Edits to a minibinder against a MarR family regulator

The target was a MarR family transcriptional regulator from Eubacteriales, possibly a single domain of it.

Target sequence: MIQQYTDKPQPQAQEVTVTKEQKPGAQTVSAHFLKFTIRFFTLAKSQYQQQNVVKANTLAFNALMRLNELSGRNLTMSELADQLDITKQQLTKLVNDLEEKELVQRTHDSQNRRQVYITITDQGARMLADLKQSMLNSTLKALSGYTEEELAQLDHCLTNLSHLLEKFNTET

Starting binder sequence: MRKMTFKDLLLFIYLIFQFGFEIDDDWSKEEKEEILEEARNYAYNYFKKRGIKISPLAIEWYNQFREDLLNQ

Co-folded model of the target and the binder:
Amino acid sequence: MIQQYTDKPQPQAQEVTVTKEQKPGAQTVSAHFLKFTIRFFTLAKSQYQQQNVVKANTLAFNALMRLNELSGRNLTMSELADQLDITKQQLTKLVNDLEEKELVQRTHDSQNRRQVYITITDQGARMLADLKQSMLNSTLKALSGYTEEELAQLDHCLTNLSHLLEKFNTET
Amino acid sequence: MRKMTFKDLLLFIYLIFQFGFEIDDDWSKEEKEEILEEARNYAYNYFKKRGIKISPLAIEWYNQFREDLLNQ
């Protein structure tokens, strides 16, 4: 039995999508990351926008976070301005606003110099805890539409991103 | 003045974000422009004081961020 074969051209379907891929360089990755930051900001703002005395992720929020993390220690005005990378004048306005809202208080060492310390109040700590819980609840609600497989994929991506970004902290 | 590193760019973005999160959606365009201008000046001065030149990429990023916020 003799078989014959045909010289017909083969279709070149699916390969078009594969042949153009190259490893991205630093400039391409930087562009994608920067676009992601704007998208992340928009998403975060829409998810965490609430009627609160202090809004999440603002300078005021960061100040309260720093003061709350130092339980048992007080910061001077100069130390807090340094940690927030703002001027003394900007800090004075911020602290005045937070004190008016009863979230922080100024204390003086009556026995020493004119050192002024800033501390978070009980009301400030409670407001901060409530805000953090509200942010968590909003995140959980946003994720409630994900399947188990999608959550696993997202967690893997976040873990890998966190590891890759650690190099920023080891370079000066 | 030295060039911005990628770490510097991330800090630039963070400094701008702190002002952006203050914005209420119902603010006028003028109110939004005012705080965005304050954010830009703060971040530019932060790096200028440290001898760091603001890169074209940071400028482009800020302009896109500003446009997105003002046209919501």

Nothing was tested at the bench, so all structures and effects on binding are a model's predictions.

The first mutant combined L9→W, F17→L, D24→N and R50→Y, and was inferior by the score. In the binder's first helix, W9 reached target S30 as well as L34, while L17 kept target F41 but lost T37. Two salt bridges disappeared: loop residue N24 made only a hydrogen bond to target K55, and Y50, in the second helix, let go of target D85. Losing those charge pairs may have contributed, and the starting design remained the parent sequence.

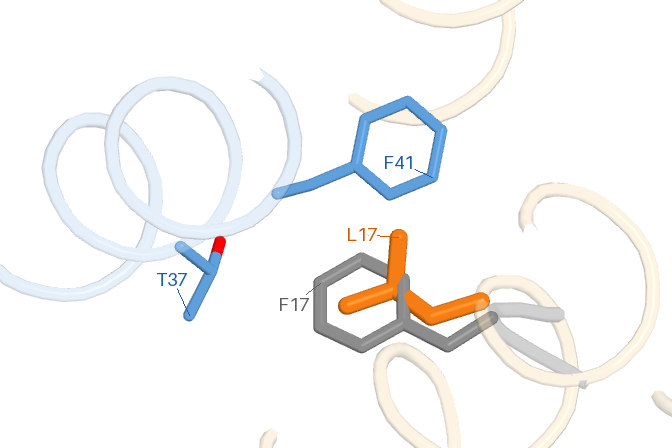
F17→L beside target T37 and F41, with the old side chain gray, the new one orange and target residues blue. In every panel, a dashed line is a polar contact in that particular model; the text follows the consensus of the predictions, so the two can differ.

Pairing F17→L with D68→H was predicted to be tolerated, with no real gain. L17 again touched only target F41. In the third helix, H68 kept the aspartate's contact with target I38 and added packing and a hydrogen bond to T42, while binder Q64 slipped off I38. The gains and losses may have cancelled, or all been small. Neither edit was kept.

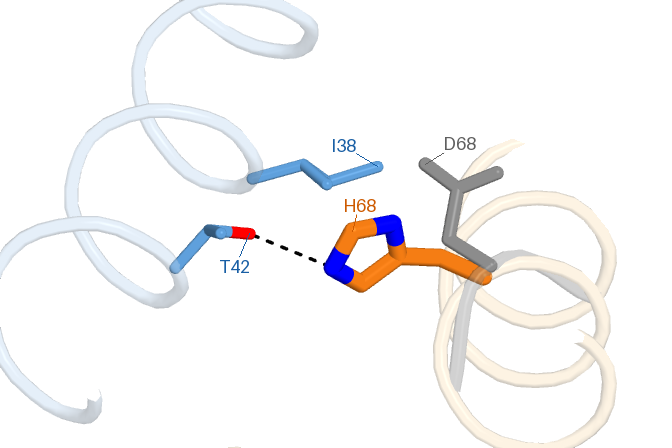
D68→H with target I38 and T42.

K7→Q, F17→Y, Y42→N and L69→I together were predicted to be damaging. Q7 and Y17 gained hydrogen bonds to the target backbone, at F168 and T37 respectively, and I69 stayed against target F41. In the second helix, N42 traded the tyrosine's contact with target I86 for a hydrogen bond to Q90, and binder R50 lost its salt bridge. Added hydrogen bonds did not guarantee improvement, perhaps because polar groups must shed water to form them.

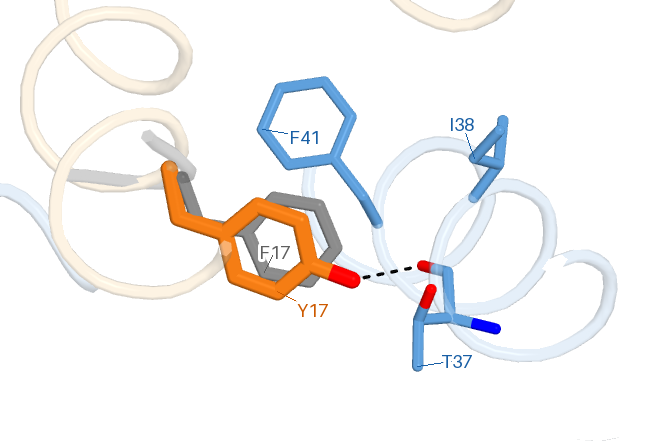
F17→Y with target T37, I38 and F41.

The mutant with F21→K and E22→S was far inferior by the score, and could not be placed reliably on the target. At the end of the parent's first helix, F21 had nestled among target F41, A44, K45 and N57, while E22 lay against T58 and made a backbone hydrogen bond to K55. Replacing a broad ring with a positive charge beside two target lysines was a plausible cause, though the serine may have contributed.

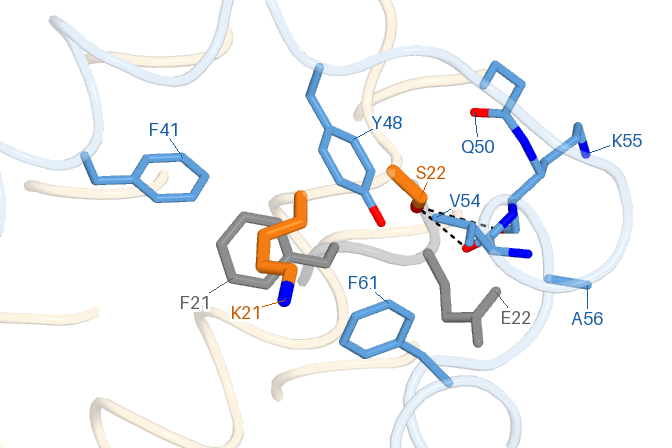
F21→K and E22→S with target F41, Y48, Q50, V54, K55, A56 and F61.

L9→A with F65→H was predicted to be severely damaging, and the binding geometry became uncertain. L9 had covered target L34, and F65, in the third helix, had covered I38 and F41. Alanine is short and histidine fairly polar, so both probably made poorer partners for this hydrophobic stretch of target helix.

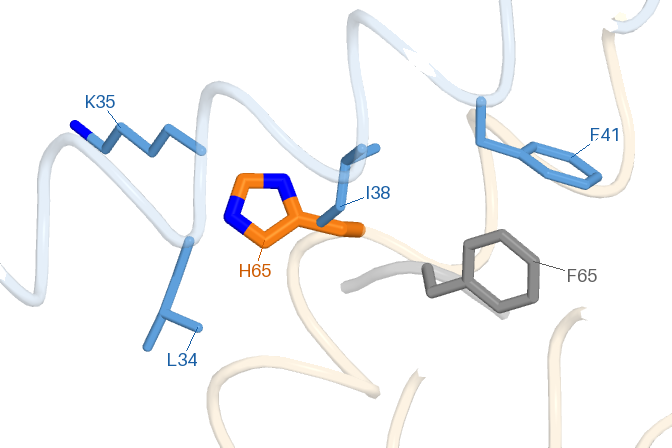
F65→H, with the mutant laid onto the earlier pose, near target L34, K35, I38 and F41.

A mutant carrying I13→L, F21→W, R50→Y and L69→K was also far inferior by the score. It gave no trustworthy complex to inspect. The parent residues had met target T37, the site around F41 and K45, D85, and F41 again, in that order. Tryptophan may have fitted poorly at 21, and lysine brought charge to a hydrophobic contact, but their effects could not be separated.

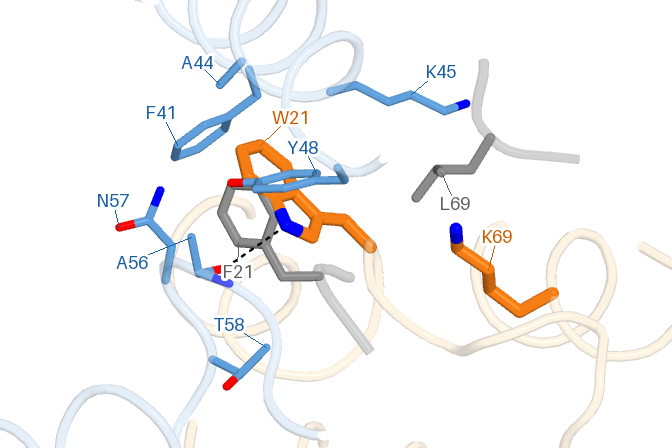
F21→W and L69→K with target F41, A44, K45, Y48, A56, N57 and T58.

F6→I, D24→S, Y42→V and L57→V were predicted to be damaging as a set. Every replacement was smaller. I6 held target F168 but lost F33, S24 gave up the K55 salt bridge, V42 left I86, and V57 only grazed L34. Binder I13, E22 and R50 lost contacts too, suggesting that the interface had loosened along its length.

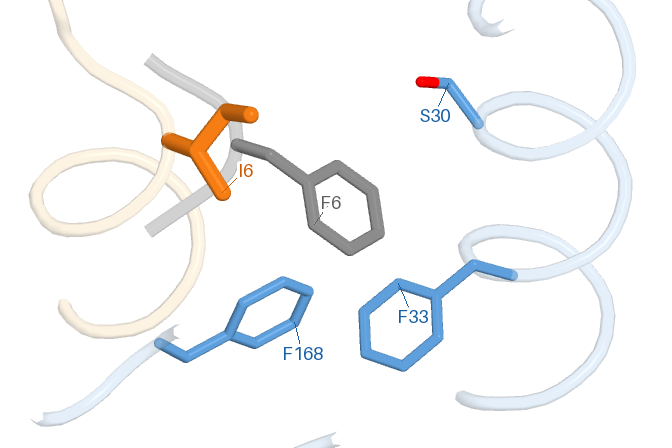
F6→I with target S30, F33 and F168.

Combining Y42→N with W61→Y produced a mutant inferior by the score. In the third helix, Y61 reproduced the tryptophan's contacts with target L34 and I38 and its hydrogen bond to T37. N42, however, found no stable partner, and binder I13 and F65 lost touch with target T37 and I38, respectively. Thinner packing overall may have been responsible.

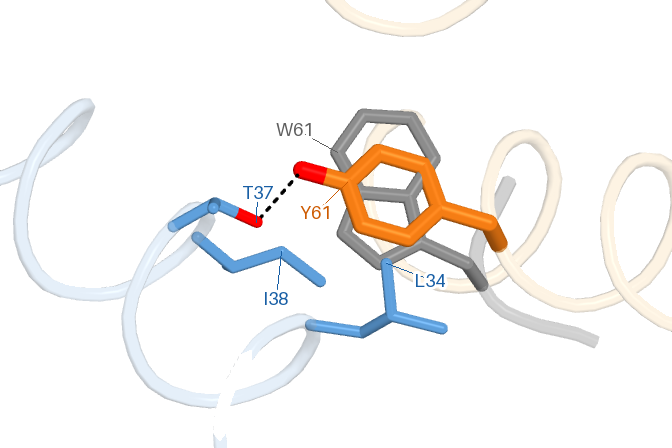
W61→Y with target L34, T37 and I38.

L15→K together with D68→H was predicted to be advantageous, and this mutant became the parent sequence. H68 again hydrogen-bonded to target T42 while resting against I38. In the first helix, L15 had made no lasting target contact, and K15 just brushed L84 and D85. Binder Q18 picked up target L59, although R50 lost its salt bridge and Q64 its packing. A positive charge near target D85 and one fewer negative charge beside I38 both made chemical sense, but D68→H had brought no net gain alongside F17→L, so the credit stayed with the pair.

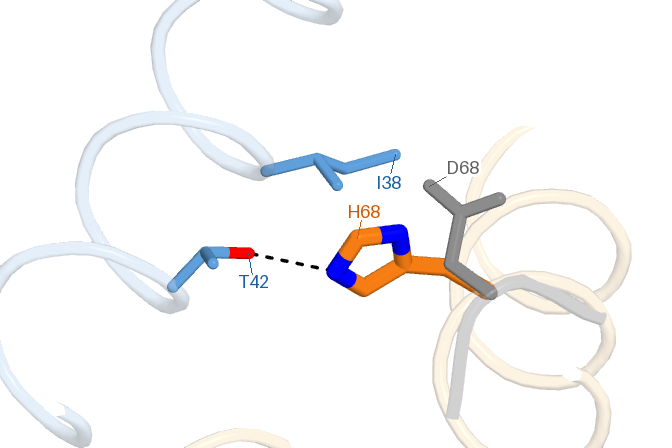
D68→H beside target I38 and T42.

On this new parent, Y42→N and E60→R left the score essentially unchanged. N42 exchanged contact with target I86 for a hydrogen bond to Q90, and position 60, in the third helix, engaged the target with neither side chain. Binder F19 gained target L59, while Q18 lost its bond to N62. The tyrosine at 42 thus looked replaceable, but the edits were not carried forward.

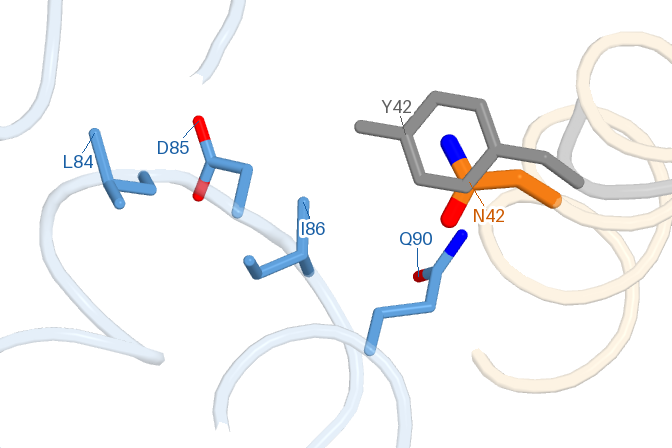
Y42→N with target L84, D85, I86 and Q90.

Y14→W with F17→L was predicted to be tolerated, without displacing the parent sequence. W14, in the first helix, lost the tyrosine's hydrogen bond to target N62 and only skimmed N57 and N62. L17 kept target F41 without T37, and binder R50 recovered its salt bridge to D85. With F17→L now present in two neutral mutants, leucine seemed to supply enough hydrophobic surface there.

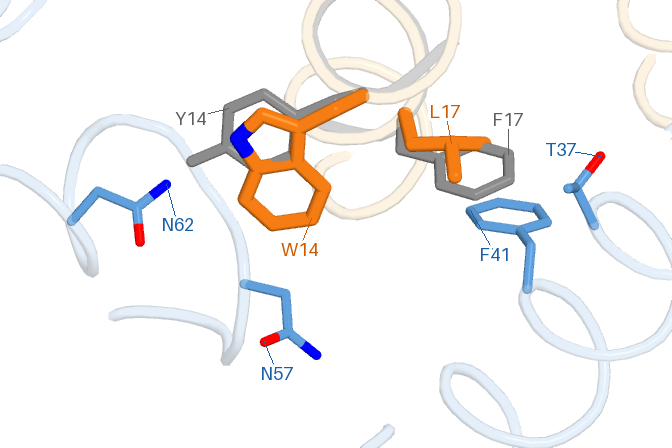
F17→L and Y14→W with target T37, F41, N57 and N62.

The edits F6→I, I13→V, E22→R and D24→F were predicted to be highly damaging, and left the binder's position unresolved. The first two trimmed side chains that had faced target F33, F168 and T37. The others removed both acidic residues near target K55, breaking the charge pair at 24 and introducing a positive charge at 22. Poorer packing and electrostatic repulsion could both have played a part.

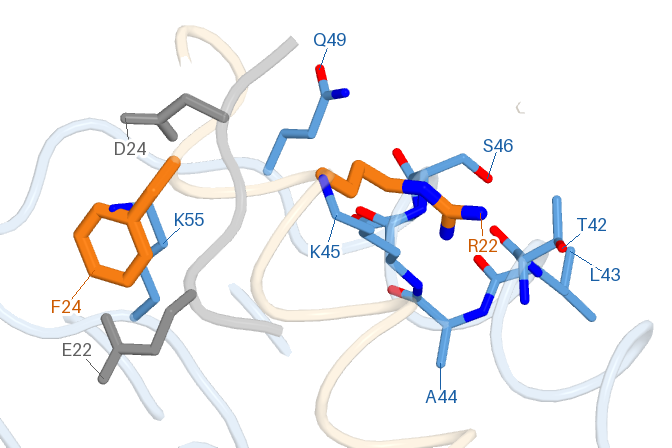
E22→R and D24→F, with the mutant laid onto the earlier pose, near target T42, L43, A44, K45, S46, Q47, Q49 and K55.

With K7→A, F21→V, E22→M and F65→D, the mutant was far inferior by the score and had no dependable placement. Alanine could not make K7's hydrogen bond to target N169, and methionine removed a negative charge near K55. Probably more serious, target F41 lost two aromatic partners at once, one replaced by a small valine and the other by an aspartate that would be costly to bury.

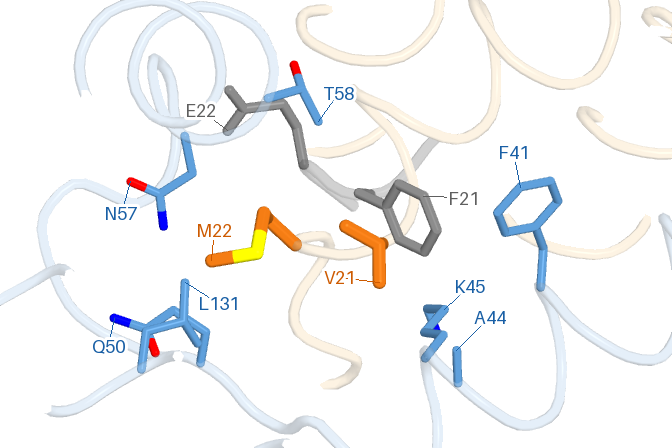
F21→V and E22→M with target F41, A44, K45, Q50, N57, T58 and L131.

G20→P plus Q64→I was predicted to be very damaging, again without a reliable complex. Both parent residues had been marginal contacts, G20 with target F41 and K45 and Q64 with I38, so lost contacts explained little. Proline lacks the amide hydrogen that a helix needs, and it may have distorted the backbone immediately before binder F21.

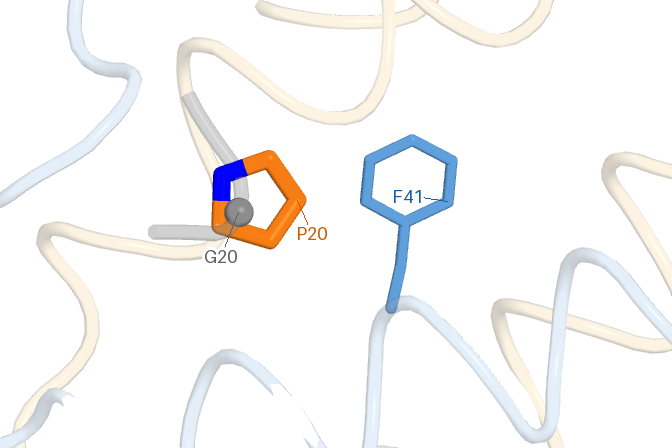
G20→P with target F41.

The mutant bearing G20→A, Y42→N, F47→L and Q64→M was superior by the score and took over as the parent sequence. A20 now rested on target F41 and M64 on I38, turning two glancing contacts into hydrophobic packing. Alanine also favors a helix more than glycine or proline does. N42 left target I86 and hydrogen-bonded to the backbone of D85, while position 47 stayed off the interface and binder Q18 lost its bond to target N62. The new packing was an attractive explanation, though no edit was isolated.

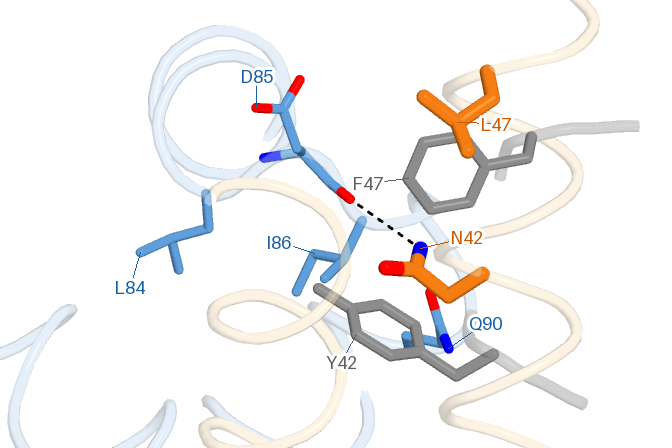
Y42→N and F47→L with target L84, D85, I86 and Q90.

I13→V, F21→Y, E38→F and L69→F were predicted to do heavy damage. V13 scarcely reached target T37, F69 left F41, and F38, in the second helix, stayed as peripheral to target Q90 as the glutamate had been. Y21 hydrogen-bonded to the backbone of target F41 but lost A44, and neighboring E22 lost its backbone bond to K55. Even an added hydroxyl may have unsettled this site, although the other edits could have shared the blame.

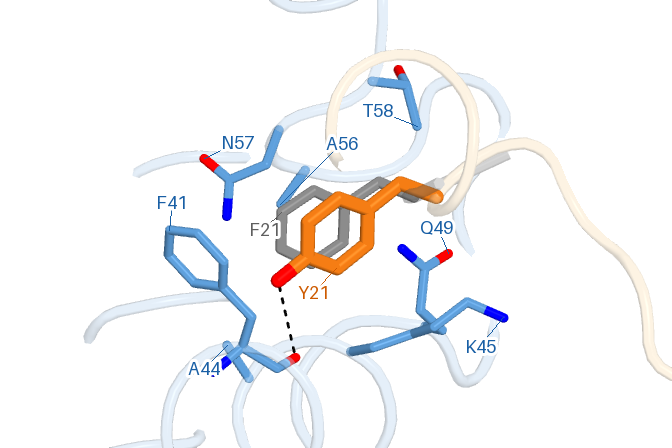
F21→Y with target F41, A44, K45, Q49, A56, N57 and T58.

Introducing T5→D, F19→Y, E60→R and W61→F was predicted to be advantageous, and all four entered the parent sequence. Y19 turned faint contacts into packing against target L59 and a hydrogen bond to Q90, a natural use for a ring with a polar tip. F61 kept target L34 but gave up the hydrogen bond to T37. R60, which had made no contact beside tryptophan, now lay across target A31 and L34, and binder M64 reached L34 too, so the smaller ring may have let its neighbors close in. D5 stayed clear of the target, while binder I13 and L69 lost their contacts with T37 and F41.

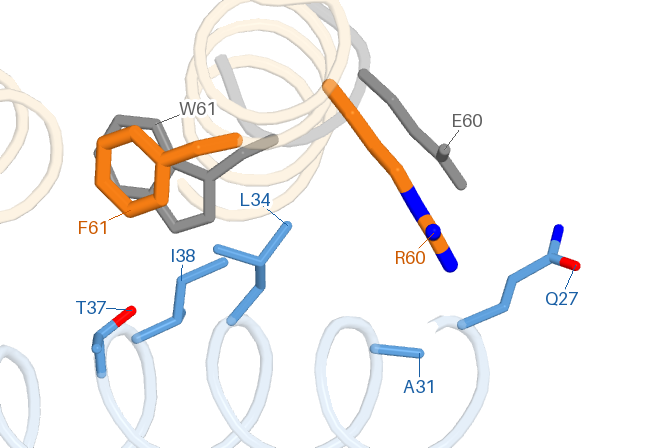
W61→F and E60→R with target Q27, A31, L34, T37 and I38.

Y14→R with F21→E was far inferior by the score. R14 swapped the hydrogen bond to target N62 for a salt bridge with D85, while binder K15 and R50 both lost theirs, perhaps through competition. E21 remained near target F41, N57 and T58 and made a backbone hydrogen bond to K45, but lost A44. A carboxylate was probably a poor substitute for the ring against target F41. The edits were dropped.

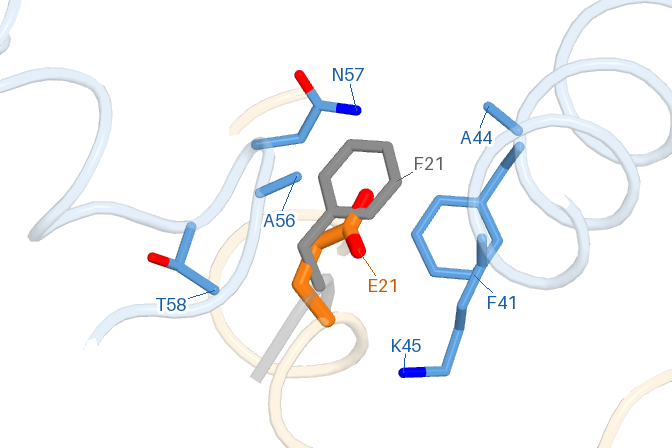
F21→E with target F41, A44, K45, A56, N57 and T58.

The best design overall therefore carried T5→D, L15→K, F19→Y, G20→A, Y42→N, F47→L, E60→R, W61→F, Q64→M and D68→H. It was far superior to the start by the score, and its interface was predicted with confidence.

Final binder sequence: MRKMDFKDLLLFIYKIFQYAFEIDDDWSKEEKEEILEEARNNAYNYLKKRGIKISPLAIRFYNMFREHLLNQ

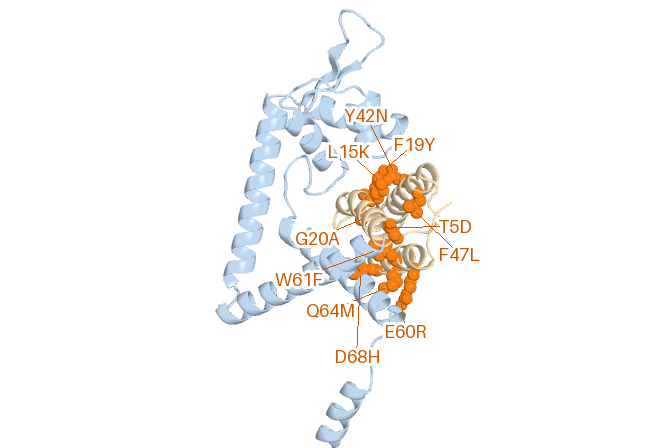
The whole final complex, with the target pale blue, the binder pale orange and side chains that differ from the start as orange spheres.

The predictions favored, above all, hydrophobic cover for the target helix bearing L34, I38 and F41. Binder F17, A20, F21 and F65 surrounded target F41, while L57, the stem of R60, F61 and M64 covered L34, with M64, F65 and H68 on I38. Binder F6 met target F33, L165 and F168. Phenylalanine looked the safest choice at 21, where every replacement belonged to a much poorer mutant, though always alongside other edits. Position 17 appeared to accept leucine.

Around that core, the predictions favored matched polar groups: an acidic D24 for target K55, basic K15 and R50 for target D85, and hydrogen-bonding Y19, N42 and H68 for target Q90, the D85 backbone and T42. Binder E22 and I23 added backbone hydrogen bonds to target K55 and K45, while Y14's bond to target N62 seemed dispensable. The predictions argued against charged or polar replacements at binder 21 and 65, proline at 20, stripping the acidic residues from 22 and 24, and shrinking several hydrophobic contacts at once.